Student: The target is a bacterial YdhG-like domain-containing protein: MEVARPGDRAVSWGWGPKKMSEAYAYALTYKDHVNLGFYRGADLPDPHGRLKGTGKSMRHLSIRHPDEVSDPAVRDLIVAAREERRKTLGLPG

The starting nanobody, numbered sequentially along its chain, is: QVQLVESGGGLVQPGGSLRLSCVASGFTSSPNVMNWFRQAPGKEREFVAGVFSSGGGTYYADSVKGRFTVSRDDAKNTVYLQMNSLKPEDTGVYYCKRFDLYSGESLWGQGTQVTVSS

Tutor: All structures and binding effects here are computed predictions, not experimental measurements.

Student: What does p.Asn35Arg do in the binder's CDR1?

Tutor: The starting design, our template, has no reliable pose, so Asn35 has no known partners. Predicted affinity is lower. The mutant is also unplaced, leaving no contacts to explain why.

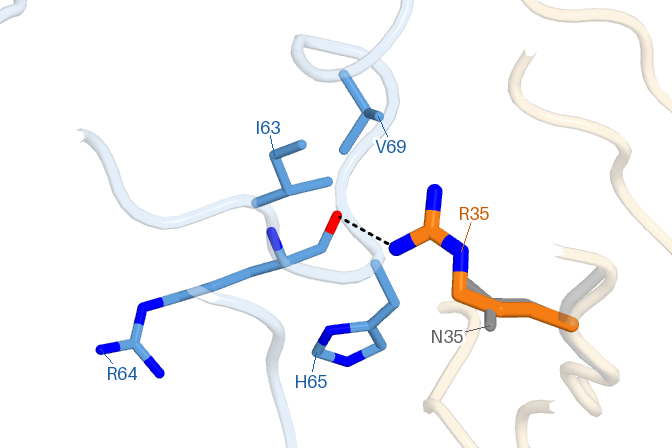
In p.Asn35Arg, the old binder is overlaid on the new pose near target Ile63, Arg64, His65 and Val69, with the old side chain gray, the new orange and target residues blue. Dashes in these pictures mark polar contacts in a single prediction; some don't hold up in repeat predictions, and the text doesn't count them.

Student: And p.Phe52Val, in CDR2?

Tutor: Phe52 likewise has no assignable contacts. Trading its ring for a small branched side chain gives a predicted loss, with the pose still uncertain.

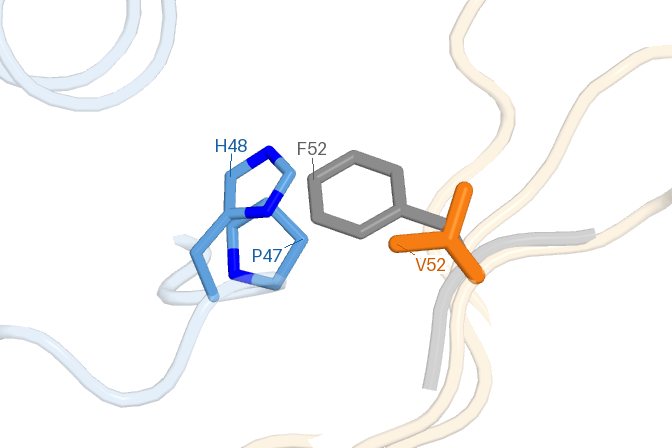
For p.Phe52Val, the old binder is overlaid on the new pose near target Pro47 and His48.

Student: What about p.Tyr102Trp, in CDR3?

Tutor: Tyr102's partners are unknown too. With the larger ring, predicted affinity is essentially unchanged and the binder remains unplaced, so the template stays.

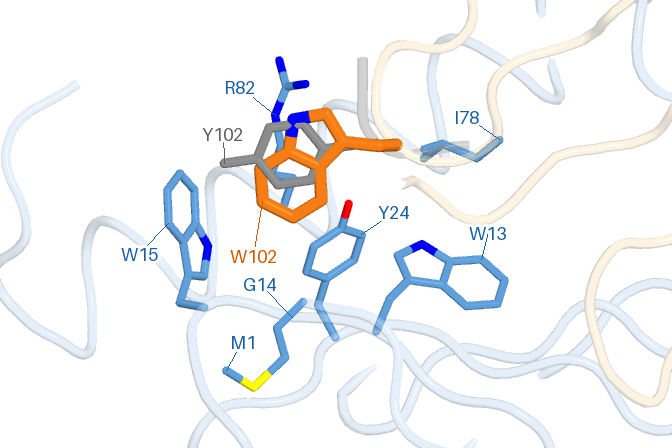
The p.Tyr102Trp change is shown with target Trp13, Trp15, Tyr24 and Arg82.

Student: Suppose p.Pro31Val in CDR1 comes with p.Gly50Ala in CDR2?

Tutor: Neither original residue has trustworthy contacts. The pair brings a predicted loss and no settled pose, and their effects cannot be separated.

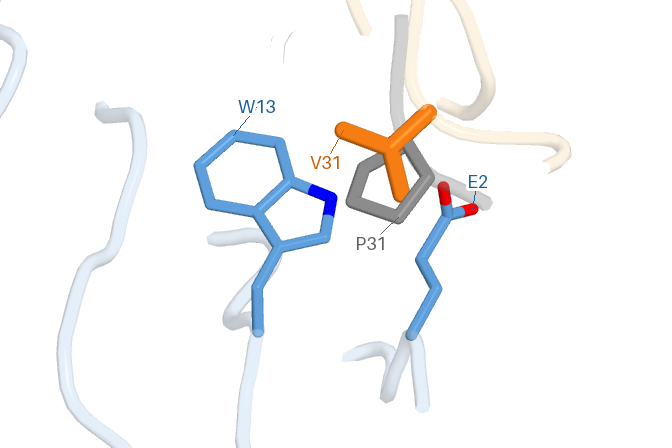
The p.Pro31Val change is shown with target Glu2 and Trp13.

Student: How does p.Ser54Val fare in CDR2?

Tutor: Ser54 is small and polar, with no established partner. The predicted gain is large, and this mutant becomes the template. A credible pose emerges, with Val54 against the target's strand residues Val11 and Ala27 and its backbone hydrogen-bonded to target Thr29. Covering that nonpolar patch may help settle the binder.

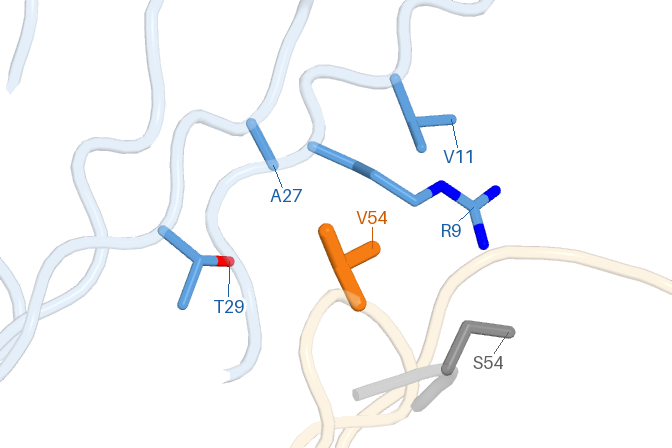
For p.Ser54Val, the old binder is overlaid on the new pose near target Arg9, Val11, Ala27 and Thr29.

Student: On that template, what does p.Phe52Ala do?

Tutor: The binder's Phe52 rests against target Val34, Ile63 and Pro66. Predicted affinity falls sharply, and the pose becomes unreliable. A methyl group probably cannot cover the hydrophobic surface that the ring does.

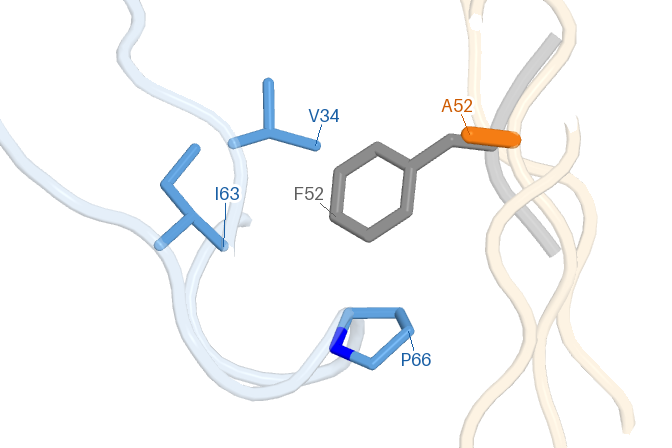
The p.Phe52Ala mutant is overlaid on the earlier pose beside target Val34, Ile63 and Pro66.

Student: And p.Gly55Glu, also in CDR2?

Tutor: Gly55 only grazes target Thr29. The result is a large predicted loss, with no dependable placement. So light a contact explains little, though the loop may need glycine's flexibility or lack room for a charged side chain.

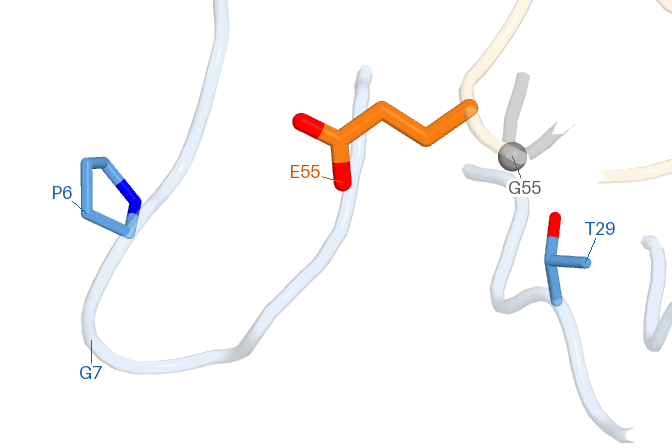
The p.Gly55Glu change is shown with target Pro6, Gly7 and Thr29.

Student: What happens with p.Phe99Trp in CDR3?

Tutor: Phe99 lies against the target's helical residues Val69 and Ile78. Predicted affinity is much lower, and the pose is no longer credible. Tryptophan is aromatic too, but its double ring may be too bulky here.

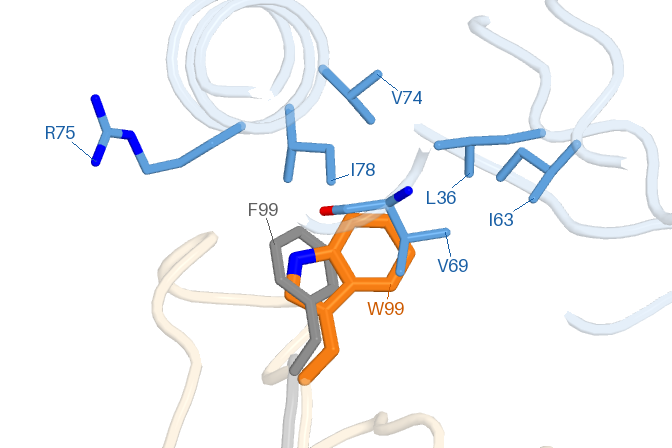
The p.Phe99Trp change is shown with target Leu36, Val69, Val74 and Ile78.

Student: How about p.Val33Pro in CDR1 with p.Lys97Trp in CDR3?

Tutor: Val33 touches target Pro66, and Lys97 hydrogen-bonds to target Ser70. Together the changes cause a large predicted loss and leave the binder unplaced. Proline could distort the backbone, and tryptophan replaces a flexible polar group with bulk; either might be responsible.

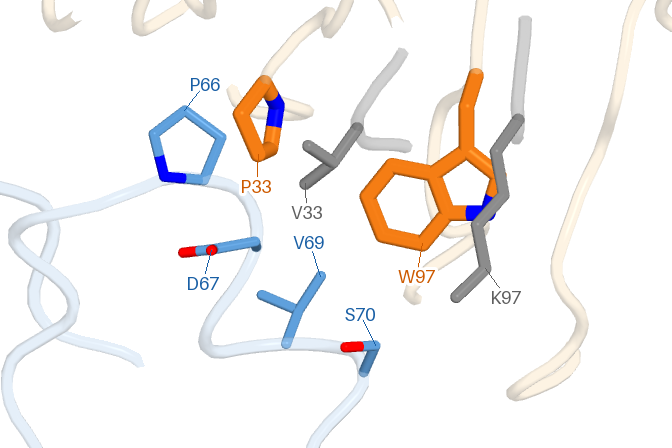
The p.Val33Pro and p.Lys97Trp changes are shown with target Pro66, Asp67, Val69 and Ser70.

Student: What if p.Tyr59Phe in CDR2 accompanies p.Tyr102Phe?

Tutor: Tyr59 leans on target Arg64 and Pro66. Tyr102 contacts target Trp13, Tyr24 and Arg82, hydrogen-bonding to Arg82 and, through its backbone, to Tyr24. Predicted affinity drops steeply, and no reliable pose remains. Both hydroxyls are gone, so losing the bond to Arg82 may contribute, but neither change is isolated.

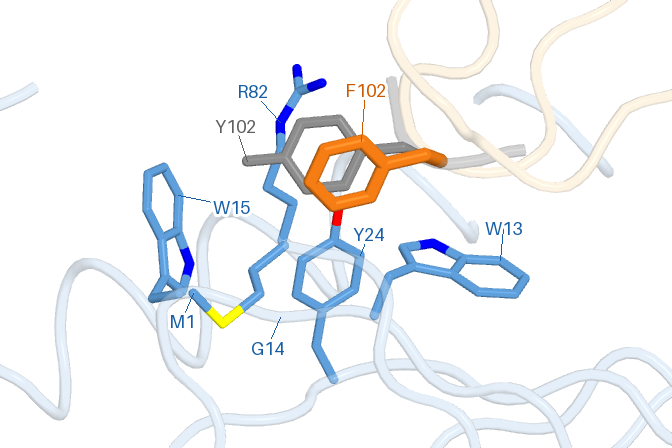
The p.Tyr102Phe change is shown with target Trp13, Trp15, Tyr24 and Arg82.

Student: And p.Leu101Pro, in CDR3?

Tutor: Leu101 nestles against target Trp13 and Leu36, and its backbone hydrogen-bonds to Trp13. There is a large predicted loss, and the placement becomes doubtful. Proline has no backbone amide hydrogen and less reach, so it plausibly disrupts both bonding and packing.

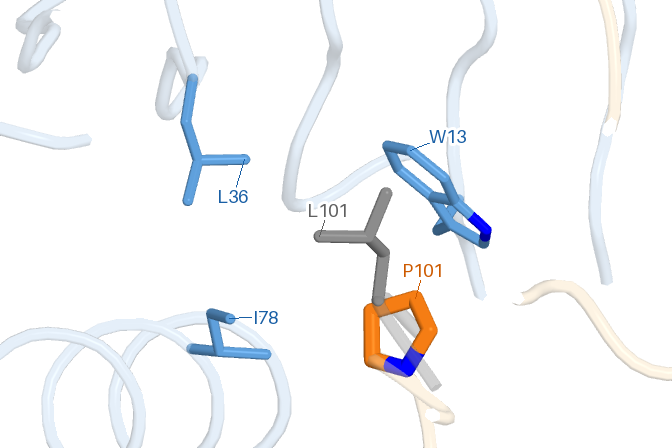
The p.Leu101Pro change is shown with target Trp13, Leu36 and Ile78.

Student: What comes of p.Pro31Val with p.Val54Asn?

Tutor: Pro31 touches target Trp13, while Val54 has its contacts with target Val11, Ala27 and Thr29. The pair gives a predicted gain and forms the new template. Val31 now covers both Val11 and Trp13, whereas Asn54 merely brushes Thr29. The binder's Ser29 and Ser30 gain hydrogen bonds to target Glu2, although Tyr59 loses packing with target Arg64, and Tyr102 with target Tyr24 and Arg82. CDR1 may be taking over the nonpolar patch, which would make valine at 54 dispensable, but neither change earns the credit alone.

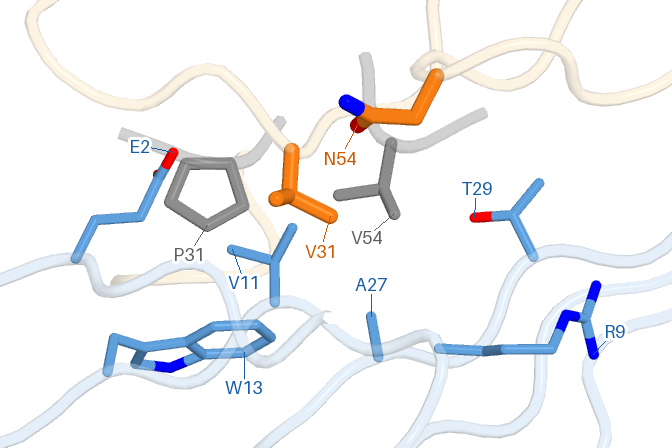
The p.Pro31Val and p.Val54Asn changes are shown with target Glu2, Val11, Trp13, Ala27 and Thr29.

Student: What about p.Phe52Val combined with p.Tyr102Leu?

Tutor: Phe52 still meets target Val34, Ile63 and Pro66; Tyr102 rests on target Trp13, with its backbone bonded to target Tyr24. Predicted affinity is far lower, and the pose is unresolved. Shrinking Phe52 is unfavorable in the earlier mutants, so it is a suspect, though leucine may contribute.

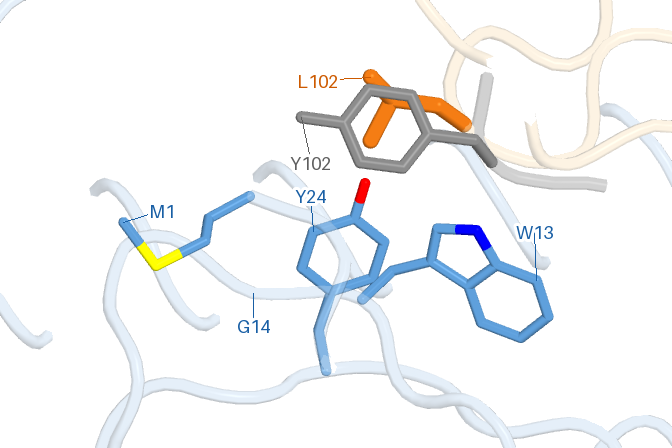
The p.Tyr102Leu change is shown with target Met1, Trp13, Gly14 and Tyr24.

Student: And p.Tyr102Ile by itself?

Tutor: This replaces the same ring beside target Trp13 and Tyr24. It is a predicted loss, so tyrosine stays. Ile102 keeps both interactions and also touches target Glu2, while the binder's Ser29 loses its hydrogen bond to Glu2. Isoleucine may disturb that polar contact or suit Trp13 less well than an aromatic ring.

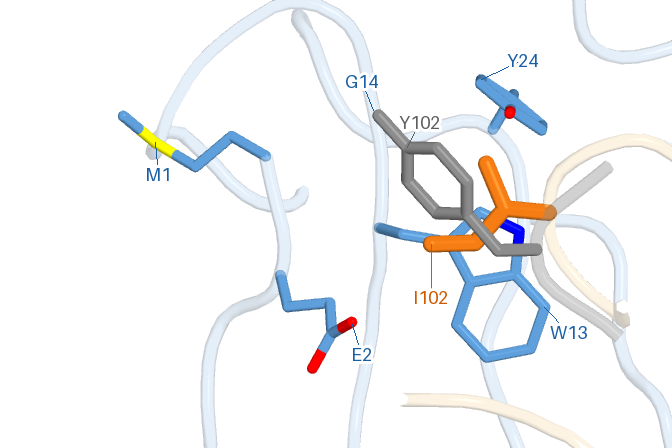
The p.Tyr102Ile change is shown with target Met1, Glu2, Trp13 and Tyr24.

Student: What does p.Leu101Phe do?

Tutor: In this template, Leu101 packs only against target Trp13. Predicted affinity is higher, and the change is carried forward. Phe101 keeps Trp13 and reaches target Val34, Leu36 and Ile63, although the binder's Phe99 loses touch with target Val74. The ring seems to fill a hydrophobic hollow more completely than leucine, without proline's backbone constraint.

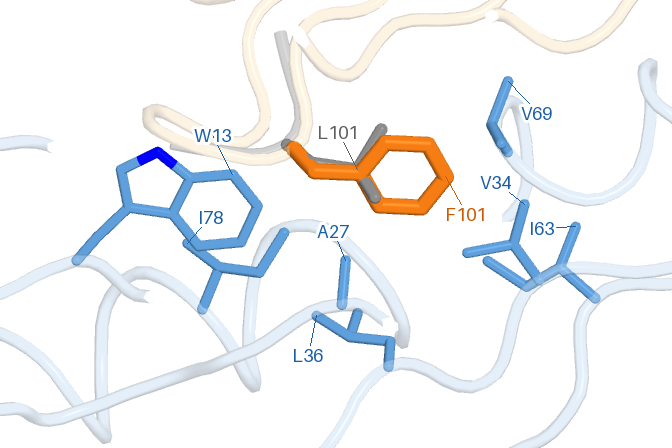
The p.Leu101Phe change is shown with target Trp13, Val34, Leu36 and Ile63.

Student: And p.Gly56Leu with p.Tyr59Glu, both in CDR2?

Tutor: Gly56 skims the target's loop at Thr29, Tyr30 and Lys31, and Tyr59 sits against target His65 and Pro66. A predicted gain makes this mutant the template. Leu56 packs against Lys31, while Glu59 keeps tyrosine's partners and hydrogen-bonds to the backbone of target Asp67. The binder's Phe52 adds target Asp32 and His33, and Asn54 bonds to Tyr30's backbone. In the framework, Phe37 loses contact with Asp67, and Phe47 with His65 and Pro66. CDR2 appears to sit more snugly against the target's loops, though each change's share is unknown.

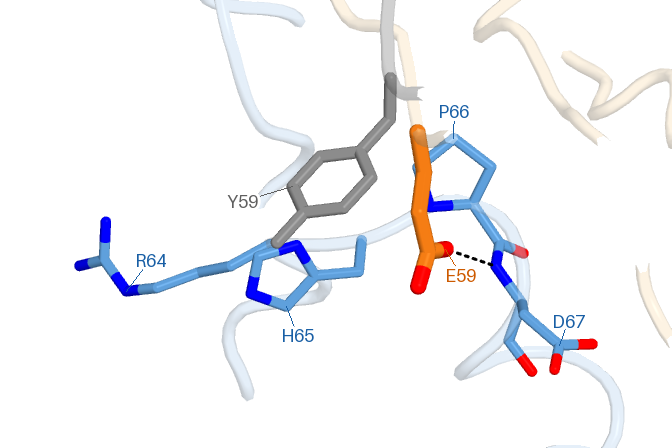
The p.Tyr59Glu change is shown with target Arg64, His65, Pro66 and Asp67.

Student: Which design is best overall?

Tutor: That last template, with a confidently modelled interface and a large predicted gain over the start. It carries p.Pro31Val, p.Ser54Asn by way of valine, p.Gly56Leu, p.Tyr59Glu and p.Leu101Phe: QVQLVESGGGLVQPGGSLRLSCVASGFTSSVNVMNWFRQAPGKEREFVAGVFSNGLGTEYADSVKGRFTVSRDDAKNTVYLQMNSLKPEDTGVYYCKRFDFYSGESLWGQGTQVTVSS

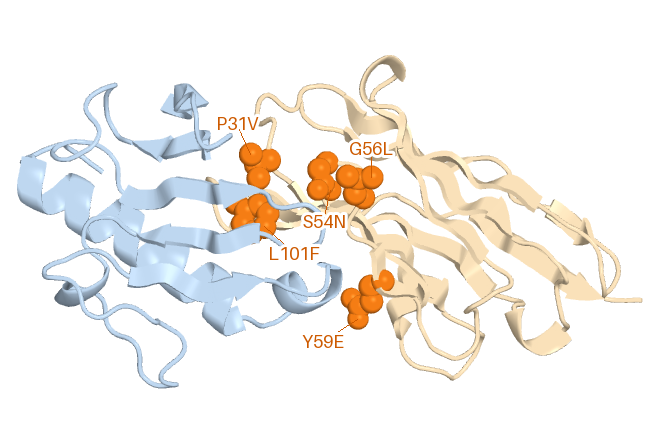
The final complex shows the target in pale blue, the binder in pale orange and side chains differing from the start as orange spheres.

Student: So what does this target want from a binder?

Tutor: The predictions favor a hydrophobic center built on phenylalanines. The binder's Phe52 covers target Val34, Ile63 and Pro66; Phe99 meets target Val69 and Ile78; and Phe101 finally sits against target Trp13, Val34, Leu36 and Val69. Beside them, a small nonpolar residue should cover target Val11, as Val31 does, and tyrosine at binder position 102 suits Trp13.

Around this center, the favored design mostly makes polar contacts. Its Ser29 and Ser30 bond to target Glu2, Asn35 and Glu59 to the target backbone at Pro66 and Asp67, and Asn54 and Gly57 to the backbone of the loop at target Lys31, where Leu56 packs. The binder's Glu105 forms a salt bridge with target Arg75.

The predictions argue against shrinking binder position 52, or placing tryptophan at 99, proline at 101, glutamate at 55 or isoleucine at 102. Arginine at 35 and the unfavorable paired changes are weaker warnings, because the former lacks a reliable pose and the latter cannot be told apart.